Scientist: The target is a TIGR03067 domain-containing protein from Opitutaceae, possibly just one domain of it. The site spans several strands and their neighboring loops, and the binder is a nanobody.

Target sequence: MAAESVNDFEGDWSVVGGRLGGASIPLPETTLSICADAYVVTSETGRDTGKLVWGDADGPLTVDLIGTTGAHAGNTIKAIARVRGDVMQLCYTVDGSARPDGFDVASGTPVVTVRYRRVRANA

Starting binder: QVQLQESGGGLVQAGGSLRLSCTYSGQTFWVRIVGWFRQAPGKERETVATIQIKDGDAQYADAVKGRFTISRDNAKDTVYLEMNSLKPEDTAVYYCASMEITPTGFIKANWGQGTQVTVSS

Here is the predicted structure of the unmutated complex.
Amino acid sequence: MAAESVNDFEGDWSVVGGRLGGASIPLPETTLSICADAYVVTSETGRDTGKLVWGDADGPLTVDLIGTTGAHAGNTIKAIARVRGDVMQLCYTVDGSARPDGFDVASGTPVVTVRYRRVRANA
Amino acid sequence: QVQLQESGGGLVQAGGSLRLSCTYSGQTFWVRIVGWFRQAPGKERETVATIQIKDGDAQYADAVKGRFTISRDNAKDTVYLEMNSLKPEDTAVYYCASMEITPTGFIKANWGQGTQVTVSS
């Protein structure tokens, strides 16, 4: 089976939900924009920018989100990511430890899963 | 900046009980989740329990379910970990961490300095 292509992540993504350690968490309404090796996250009250470093691994597709501006500046999120249809999942550990090894997050772990839906242009 | 202070660690015999406390201060309005984590010598840090500050929903690692209880007292900005039926394998430095949701939806953790728990047989 072919792995997900990095190109499948291009475009704009609206947050639809998040979980920490298996429990739902409230997230602000945001748009994540991915273009080449760069990302921008915007909300009503904030804006982060950064770089993406995609990995090549035997498991899920890996990506580092390396913050350059905003609240995340100077920090790196080590994540795994997948796209299925118009939904993207981004999964990462909040304590800076090893990347998650999958998207089925065990109860009690410091692992965040964020779900996004692709934004369809009005053009 | 959120600052966290752990207390309540110590030496206890197997089968005993301890209560850890974590008081957080500073910009606490944005704190959404507080958790307890532990690290034994030579091992990676692992999650023990987390609690959502707003509604008290708690999550536990499988290794501690039924023995540990996390709770919060929002009037005191304090989270507790009640540890019962302690085993030698629970020996570790226990860390409190606050997790806040940034305005752009990323999760940021702030860590305490840790408190030692030693369970002797």

Colleague: All structures and binding outcomes here are computed, not measured. Numbering runs sequentially along each chain, without an antibody scheme.

Scientist: Is the binder mutation Pro103Arg, in CDR3, bad news for binding?

Colleague: No, the prediction is neutral. Arginine keeps the backbone hydrogen bond to target Ser43 and adds contact with Thr45, to no evident benefit. The starting design remains the running best.

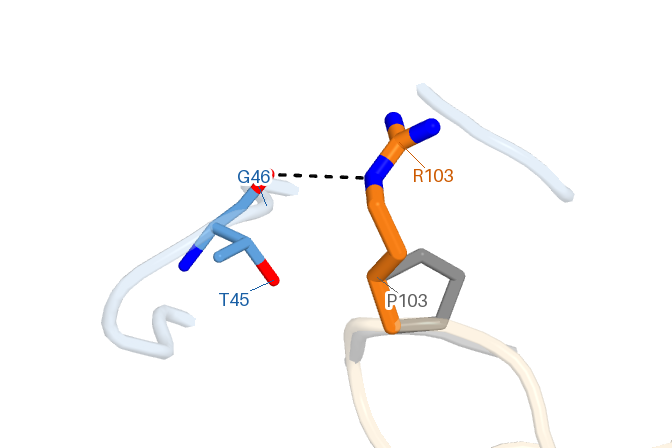
Pro103Arg near target Thr45 and Gly46, with the old side chain gray, the new one orange and target residues blue. Throughout, dashed lines are the polar contacts of just the one model drawn; the discussion ignores those that don't recur across predictions.

Scientist: Does Ile33Thr/Gly105Met bind more tightly than the running best?

Colleague: No, predicted binding is far weaker, with no reliable pose. CDR1's Ile33 normally rests against target Leu20 and Ile25, while CDR3's Gly105 skims Leu27, Pro28, Thr30 and Tyr92. Lost hydrophobic contact or crowding by methionine could be responsible.

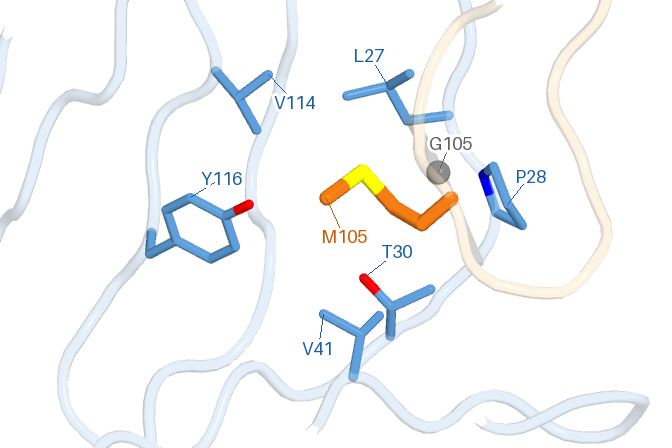
Gly105Met near target Leu27, Pro28 and Thr30.

Scientist: Does Ile101Val/Ile107Arg, both in CDR3, weaken or strengthen the grip?

Colleague: Neither, in the prediction, so the running best stands. Valine loses target Pro26. Arginine trades Ile25, Val112 and a backbone hydrogen bond to Tyr92 for Ala71 and His72. The pose shifts, and new contacts elsewhere may compensate.

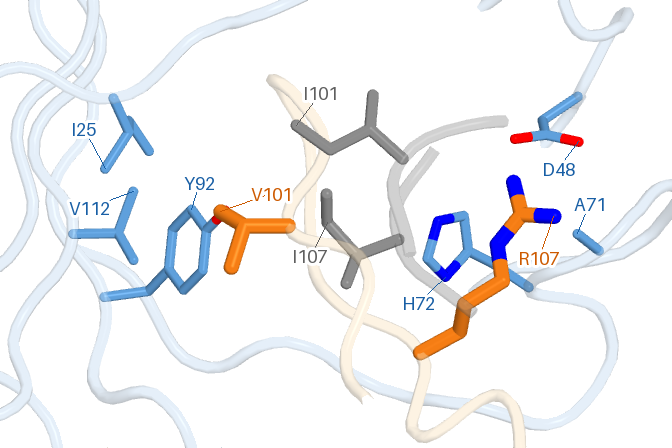
Ile101Val/Ile107Arg with target Ile25, Ala71, His72 and Val112.

Scientist: What happens to binding with Phe106Asn/Ile107Phe?

Colleague: It likely falls sharply, and no dependable pose emerges. CDR3's Phe106 lies against target Val41, Asp48, Leu65 and Ile77. Small, polar asparagine probably covers that mostly hydrophobic patch poorly, though a ring at 107 may also clash.

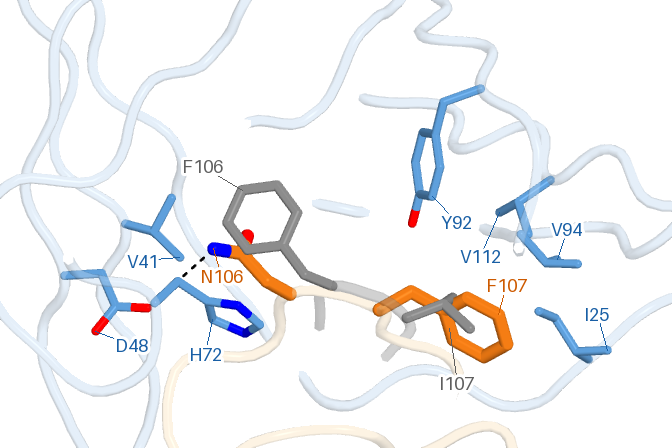
Phe106Asn/Ile107Phe with target Ile25, Val41, Asp48 and Val112.

Scientist: Judge Ile101Thr/Phe106Lys: does binding drop?

Colleague: Yes, it is predicted to drop, leaving the pose uncertain. Both mutations put polar groups where hydrophobic side chains meet the target, at Pro26 and the Val41 patch. Either could be costly.

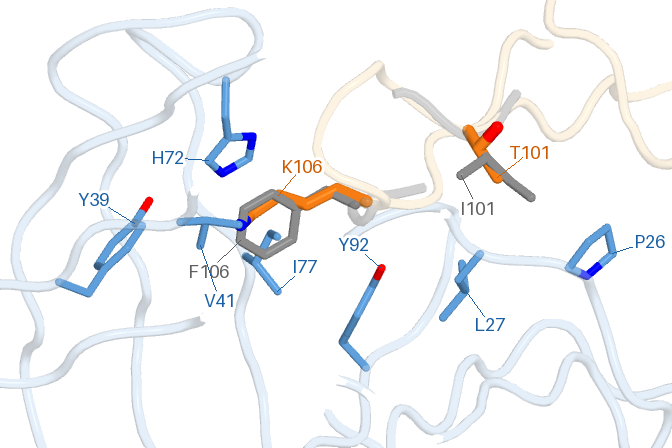
Ile101Thr/Phe106Lys with target Pro26, Val41 and Ile77.

Scientist: Does Ile33Arg/Gln52Arg leave binding better or worse?

Colleague: Worse, as modeled. Arg33 only grazes target Ile25 and loses Leu20, while CDR2's Arg52 gives up glutamine's hydrogen bond to the Ser24 backbone. Binder Ile101 also leaves Pro26. Long, charged side chains seem ill-suited to this largely nonpolar stretch.

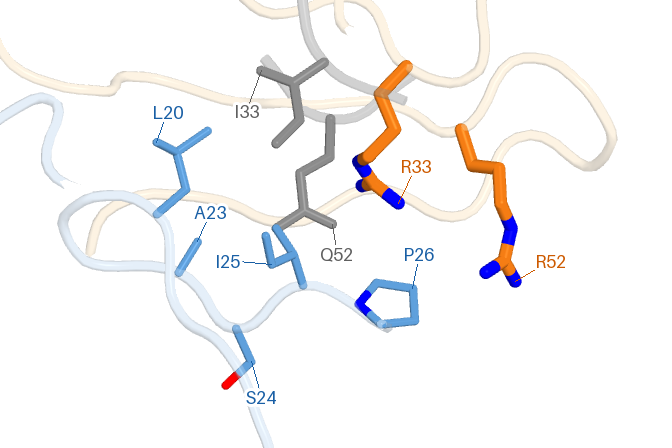
Ile33Arg/Gln52Arg beside target Leu20, Ser24, Ile25 and Pro26.

Scientist: Is Ile107Glu bad news?

Colleague: Yes, predicted binding suffers, and the pose becomes unreliable. Isoleucine sits against target Ile25 and Val112, where a carboxylate would probably shed water without finding a charged partner.

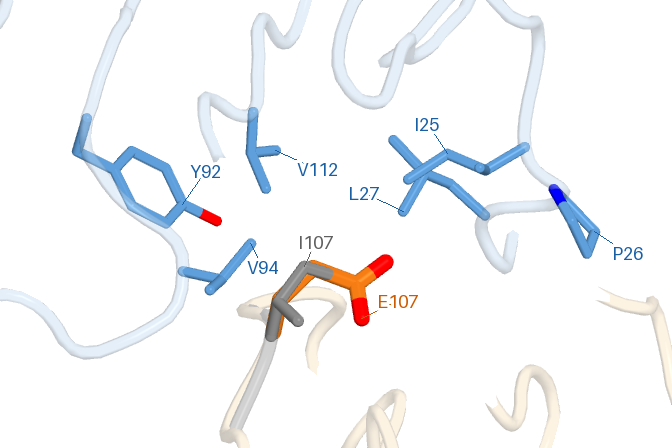
Ile107Glu near target Ile25, Tyr92 and Val112.

Scientist: Does Ala109Gly, in CDR3, bind more tightly than the running best?

Colleague: Yes, it is predicted to, and it becomes the running best. Both residues only brush target Val94, so that contact doesn't explain the gain. Glycine's backbone freedom may help the loop settle.

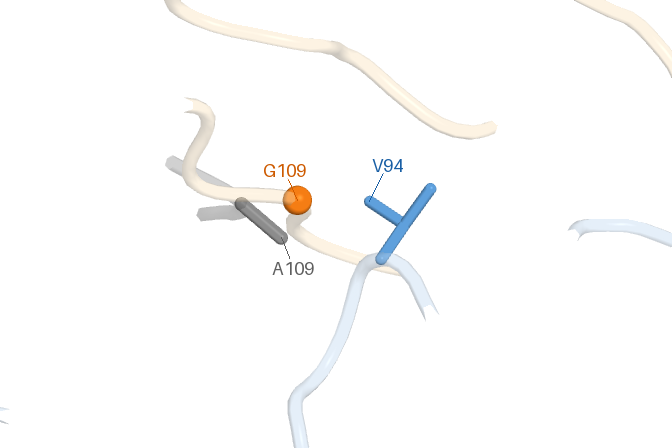
Ala109Gly beside target Val94.

Scientist: Does Gly105Ser/Ile107Val weaken or strengthen that grip?

Colleague: It strengthens the predicted grip, and both mutations carry forward. Where glycine hardly touches, serine meets target Leu27 and Thr30 and hydrogen-bonds to Thr30 and the Pro28 backbone. Valine gives up Ile25 and Leu27 but keeps Val112, nestling against Tyr92 with a backbone hydrogen bond. CDR1's Trp30 also settles onto target Pro26, Leu27 and Pro28. Neither mutation can be credited alone.

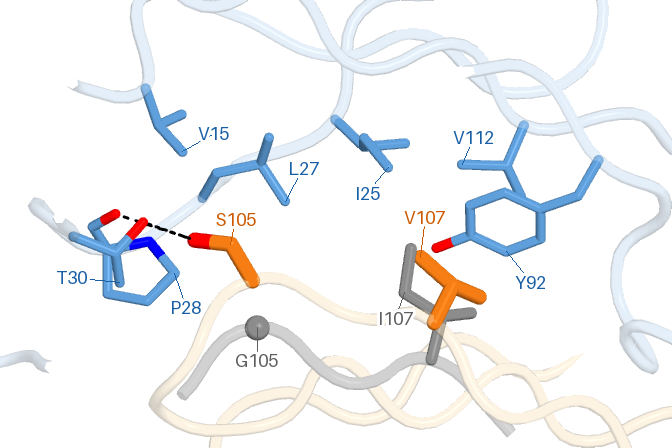
Gly105Ser/Ile107Val with target Leu27, Pro28, Thr30, Tyr92 and Val112.

Scientist: What happens with Thr104Leu/Phe106Tyr?

Colleague: Binding likely plunges, with no trustworthy pose. CDR3's Thr104 fits against target Val41, Gly46 and Arg47 and hydrogen-bonds to Asp48, which leucine's side chain cannot do. Tyrosine may also bury an unpaired hydroxyl in phenylalanine's patch.

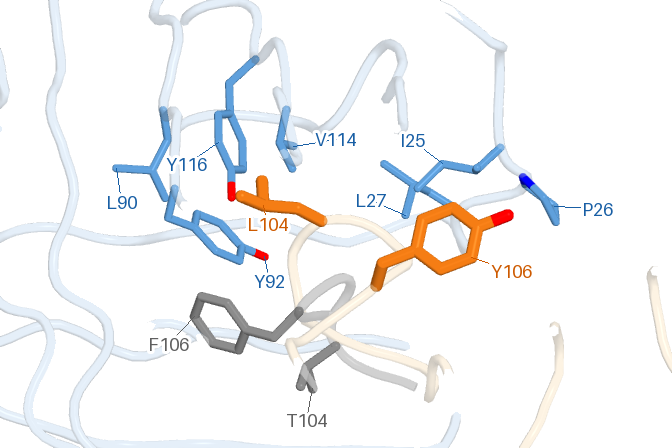
Thr104Leu/Phe106Tyr with target Leu27, Leu90 and Tyr92.

Scientist: Judge Ile33Trp/Thr104Lys: does binding drop?

Colleague: Yes, steeply in the prediction. Tryptophan keeps target Ile25 and adds packing and a hydrogen bond at Pro26. Lysine touches Asp48 and His72 but loses threonine's hydrogen bond and snug fit. The pose shifts and binder Trp30 loses its contacts, so the local gains apparently cannot compensate.

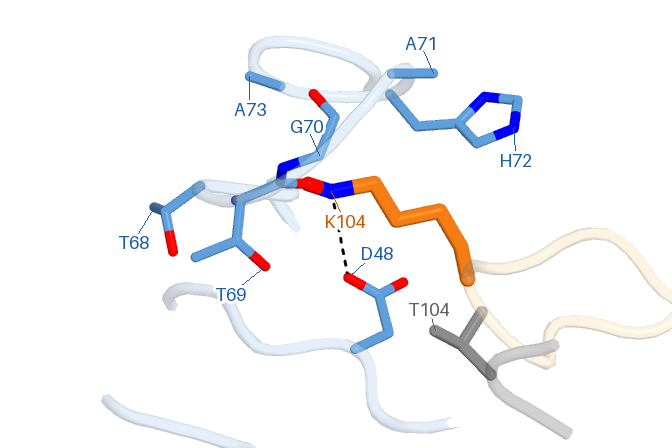
Thr104Lys near target Asp48 and His72.

Scientist: Does Phe106Ser/Lys108His leave binding better or worse?

Colleague: Far worse, as computed, and the binder docks differently. Serine abandons the hydrophobic patch and merely skims target Val94 and Asp95. Histidine gains His72, where CDR3's Lys108 makes only glancing contacts nearby. Losing the phenyl ring is a plausible cause, but it isn't isolated.

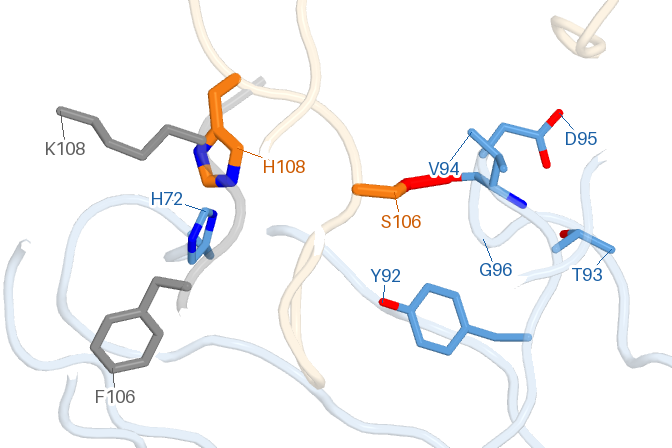
Phe106Ser/Lys108His with target His72, Val94 and Asp95.

Scientist: Is Lys108Ala alone bad news?

Colleague: Yes, predicted binding suffers badly. Lysine only brushes target Ala71, Asn75 and Val94, and alanine still brushes Val94, so direct contacts hardly explain it. The pose shifts and binder Trp30 comes away, suggesting lysine helps position the loop. It could have mattered in the previous step too.

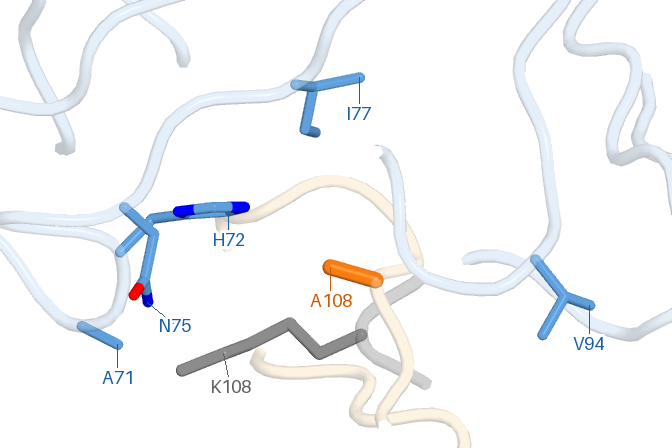
Lys108Ala near target Ala71, Asn75 and Val94.

Scientist: Does Ser105Tyr/Val107Ser bind more tightly than the running best?

Colleague: No, modeled binding is much weaker, in a different pose. Tyrosine lands on target His72 and Ile77, without the hydrogen bonds to Pro28 and Thr30, and Ser107 leaves Tyr92 and Val112. Excess bulk at 105 and lost hydrophobic packing at 107 may both contribute.

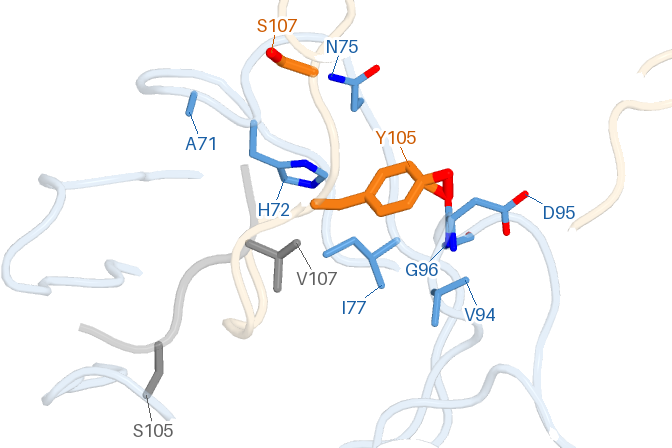
Ser105Tyr/Val107Ser with target Ala71, His72, Asn75 and Ile77.

Scientist: Does Ser105Val/Gly109Phe weaken or strengthen the grip?

Colleague: It greatly weakens the predicted grip, and no convincing pose forms. Valine lacks serine's hydroxyl. In the running best, Gly109 makes a backbone hydrogen bond with target Val94, which a bulky ring might disturb.

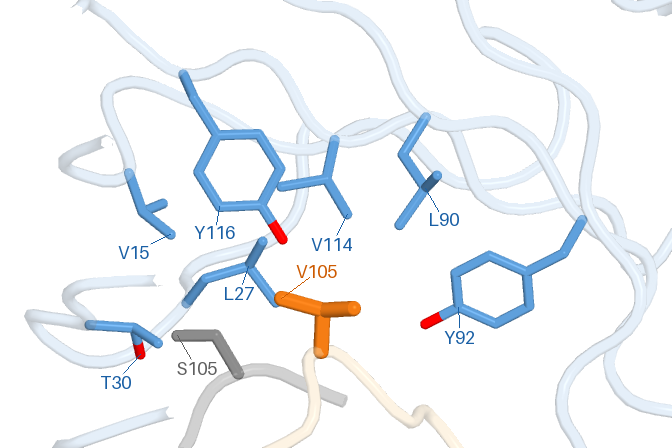
Ser105Val near target Val15, Leu27 and Thr30.

Scientist: What happens with Ile101Glu/Ser105Thr?

Colleague: Binding likely goes far down. Glutamate loses isoleucine's hold on target Ile25 and Pro26. Threonine touches Thr30 and Val41 but, despite its hydroxyl, loses serine's hydrogen bonds. Binder Trp30 detaches again. Either charge at 101 or branching at 105 could upset the fit.

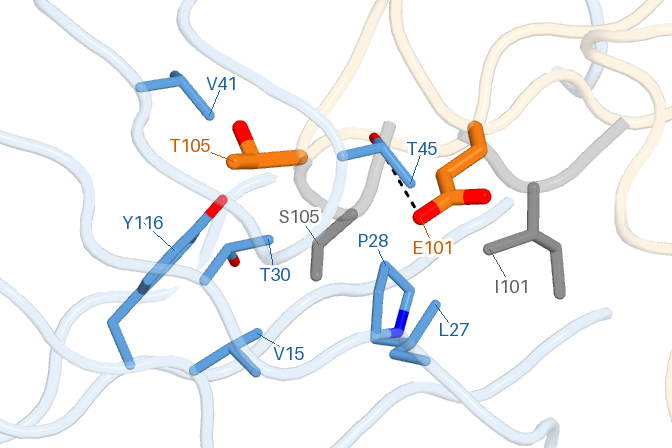
Ile101Glu/Ser105Thr with target Pro28, Thr30 and Val41.

Scientist: Judge Met99Ile/Glu100Asp, in CDR3: does binding drop?

Colleague: No, predicted binding climbs, and both mutations are kept. Isoleucine retains target Leu20 but loses Val94, and neither acid at 100 makes steady contact. Framework Trp111 gains a hydrogen bond to the Val94 backbone as Gly109 loses its own, and Ser105 swaps its Pro28 hydrogen bond for packing. These exchanges don't clearly explain the gain; the shorter side chains may reshape the loop.

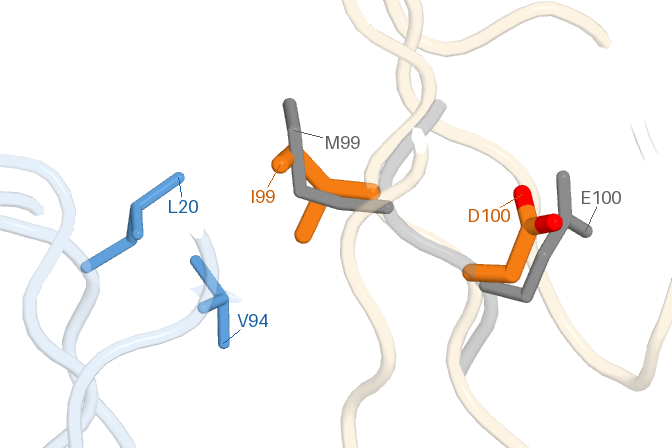
Met99Ile/Glu100Asp near target Leu20 and Val94.

Scientist: Which design is best overall?

Colleague: The one carrying Met99Ile/Glu100Asp/Gly105Ser/Ile107Val/Ala109Gly. It is predicted to bind far better than the start, with a confidently modeled interface.

Final binder: QVQLQESGGGLVQAGGSLRLSCTYSGQTFWVRIVGWFRQAPGKERETVATIQIKDGDAQYADAVKGRFTISRDNAKDTVYLEMNSLKPEDTAVYYCASIDITPTSFVKGNWGQGTQVTVSS

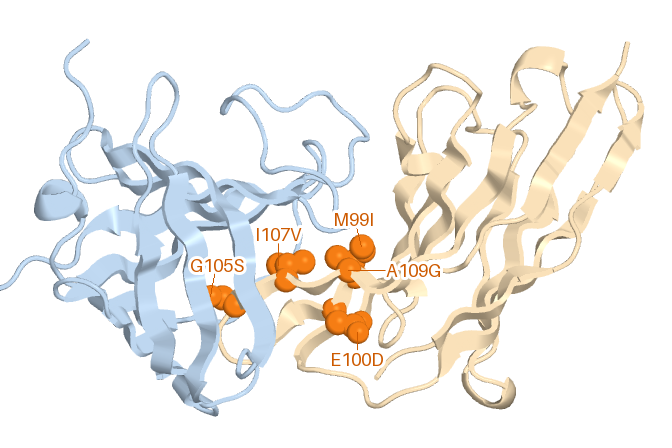
The final complex, with the target pale blue, the binder pale orange and side chains that differ from the start as orange spheres.

Scientist: So what does this target want from a binder?

Colleague: The predictions favor a closely fitted CDR3. Binder Thr104 and Ser105 supply small hydroxyl side chains for target Asp48 and Thr30. Phe106 covers the patch around Tyr39, Val41, Leu65 and Ile77, and Val107 supplies a compact hydrophobic group for Tyr92 and Val112.

Alongside, binder Trp30, Ile33, Ile99 and Ile101 provide nonpolar cover for target Leu20 and the stretch from Ile25 to Pro28. Framework Thr47 hydrogen-bonds to target Gly108, and Trp111 to Val94. The predictions also favor binder Lys108 and Gly109, despite their slight contacts.

They argue against glutamate at 107 and alanine at 108. Less certainly, because those mutations come in pairs, they discourage replacing Phe106, enlarging 104 or 109, going beyond serine's size at 105, and making 33 or 101 polar.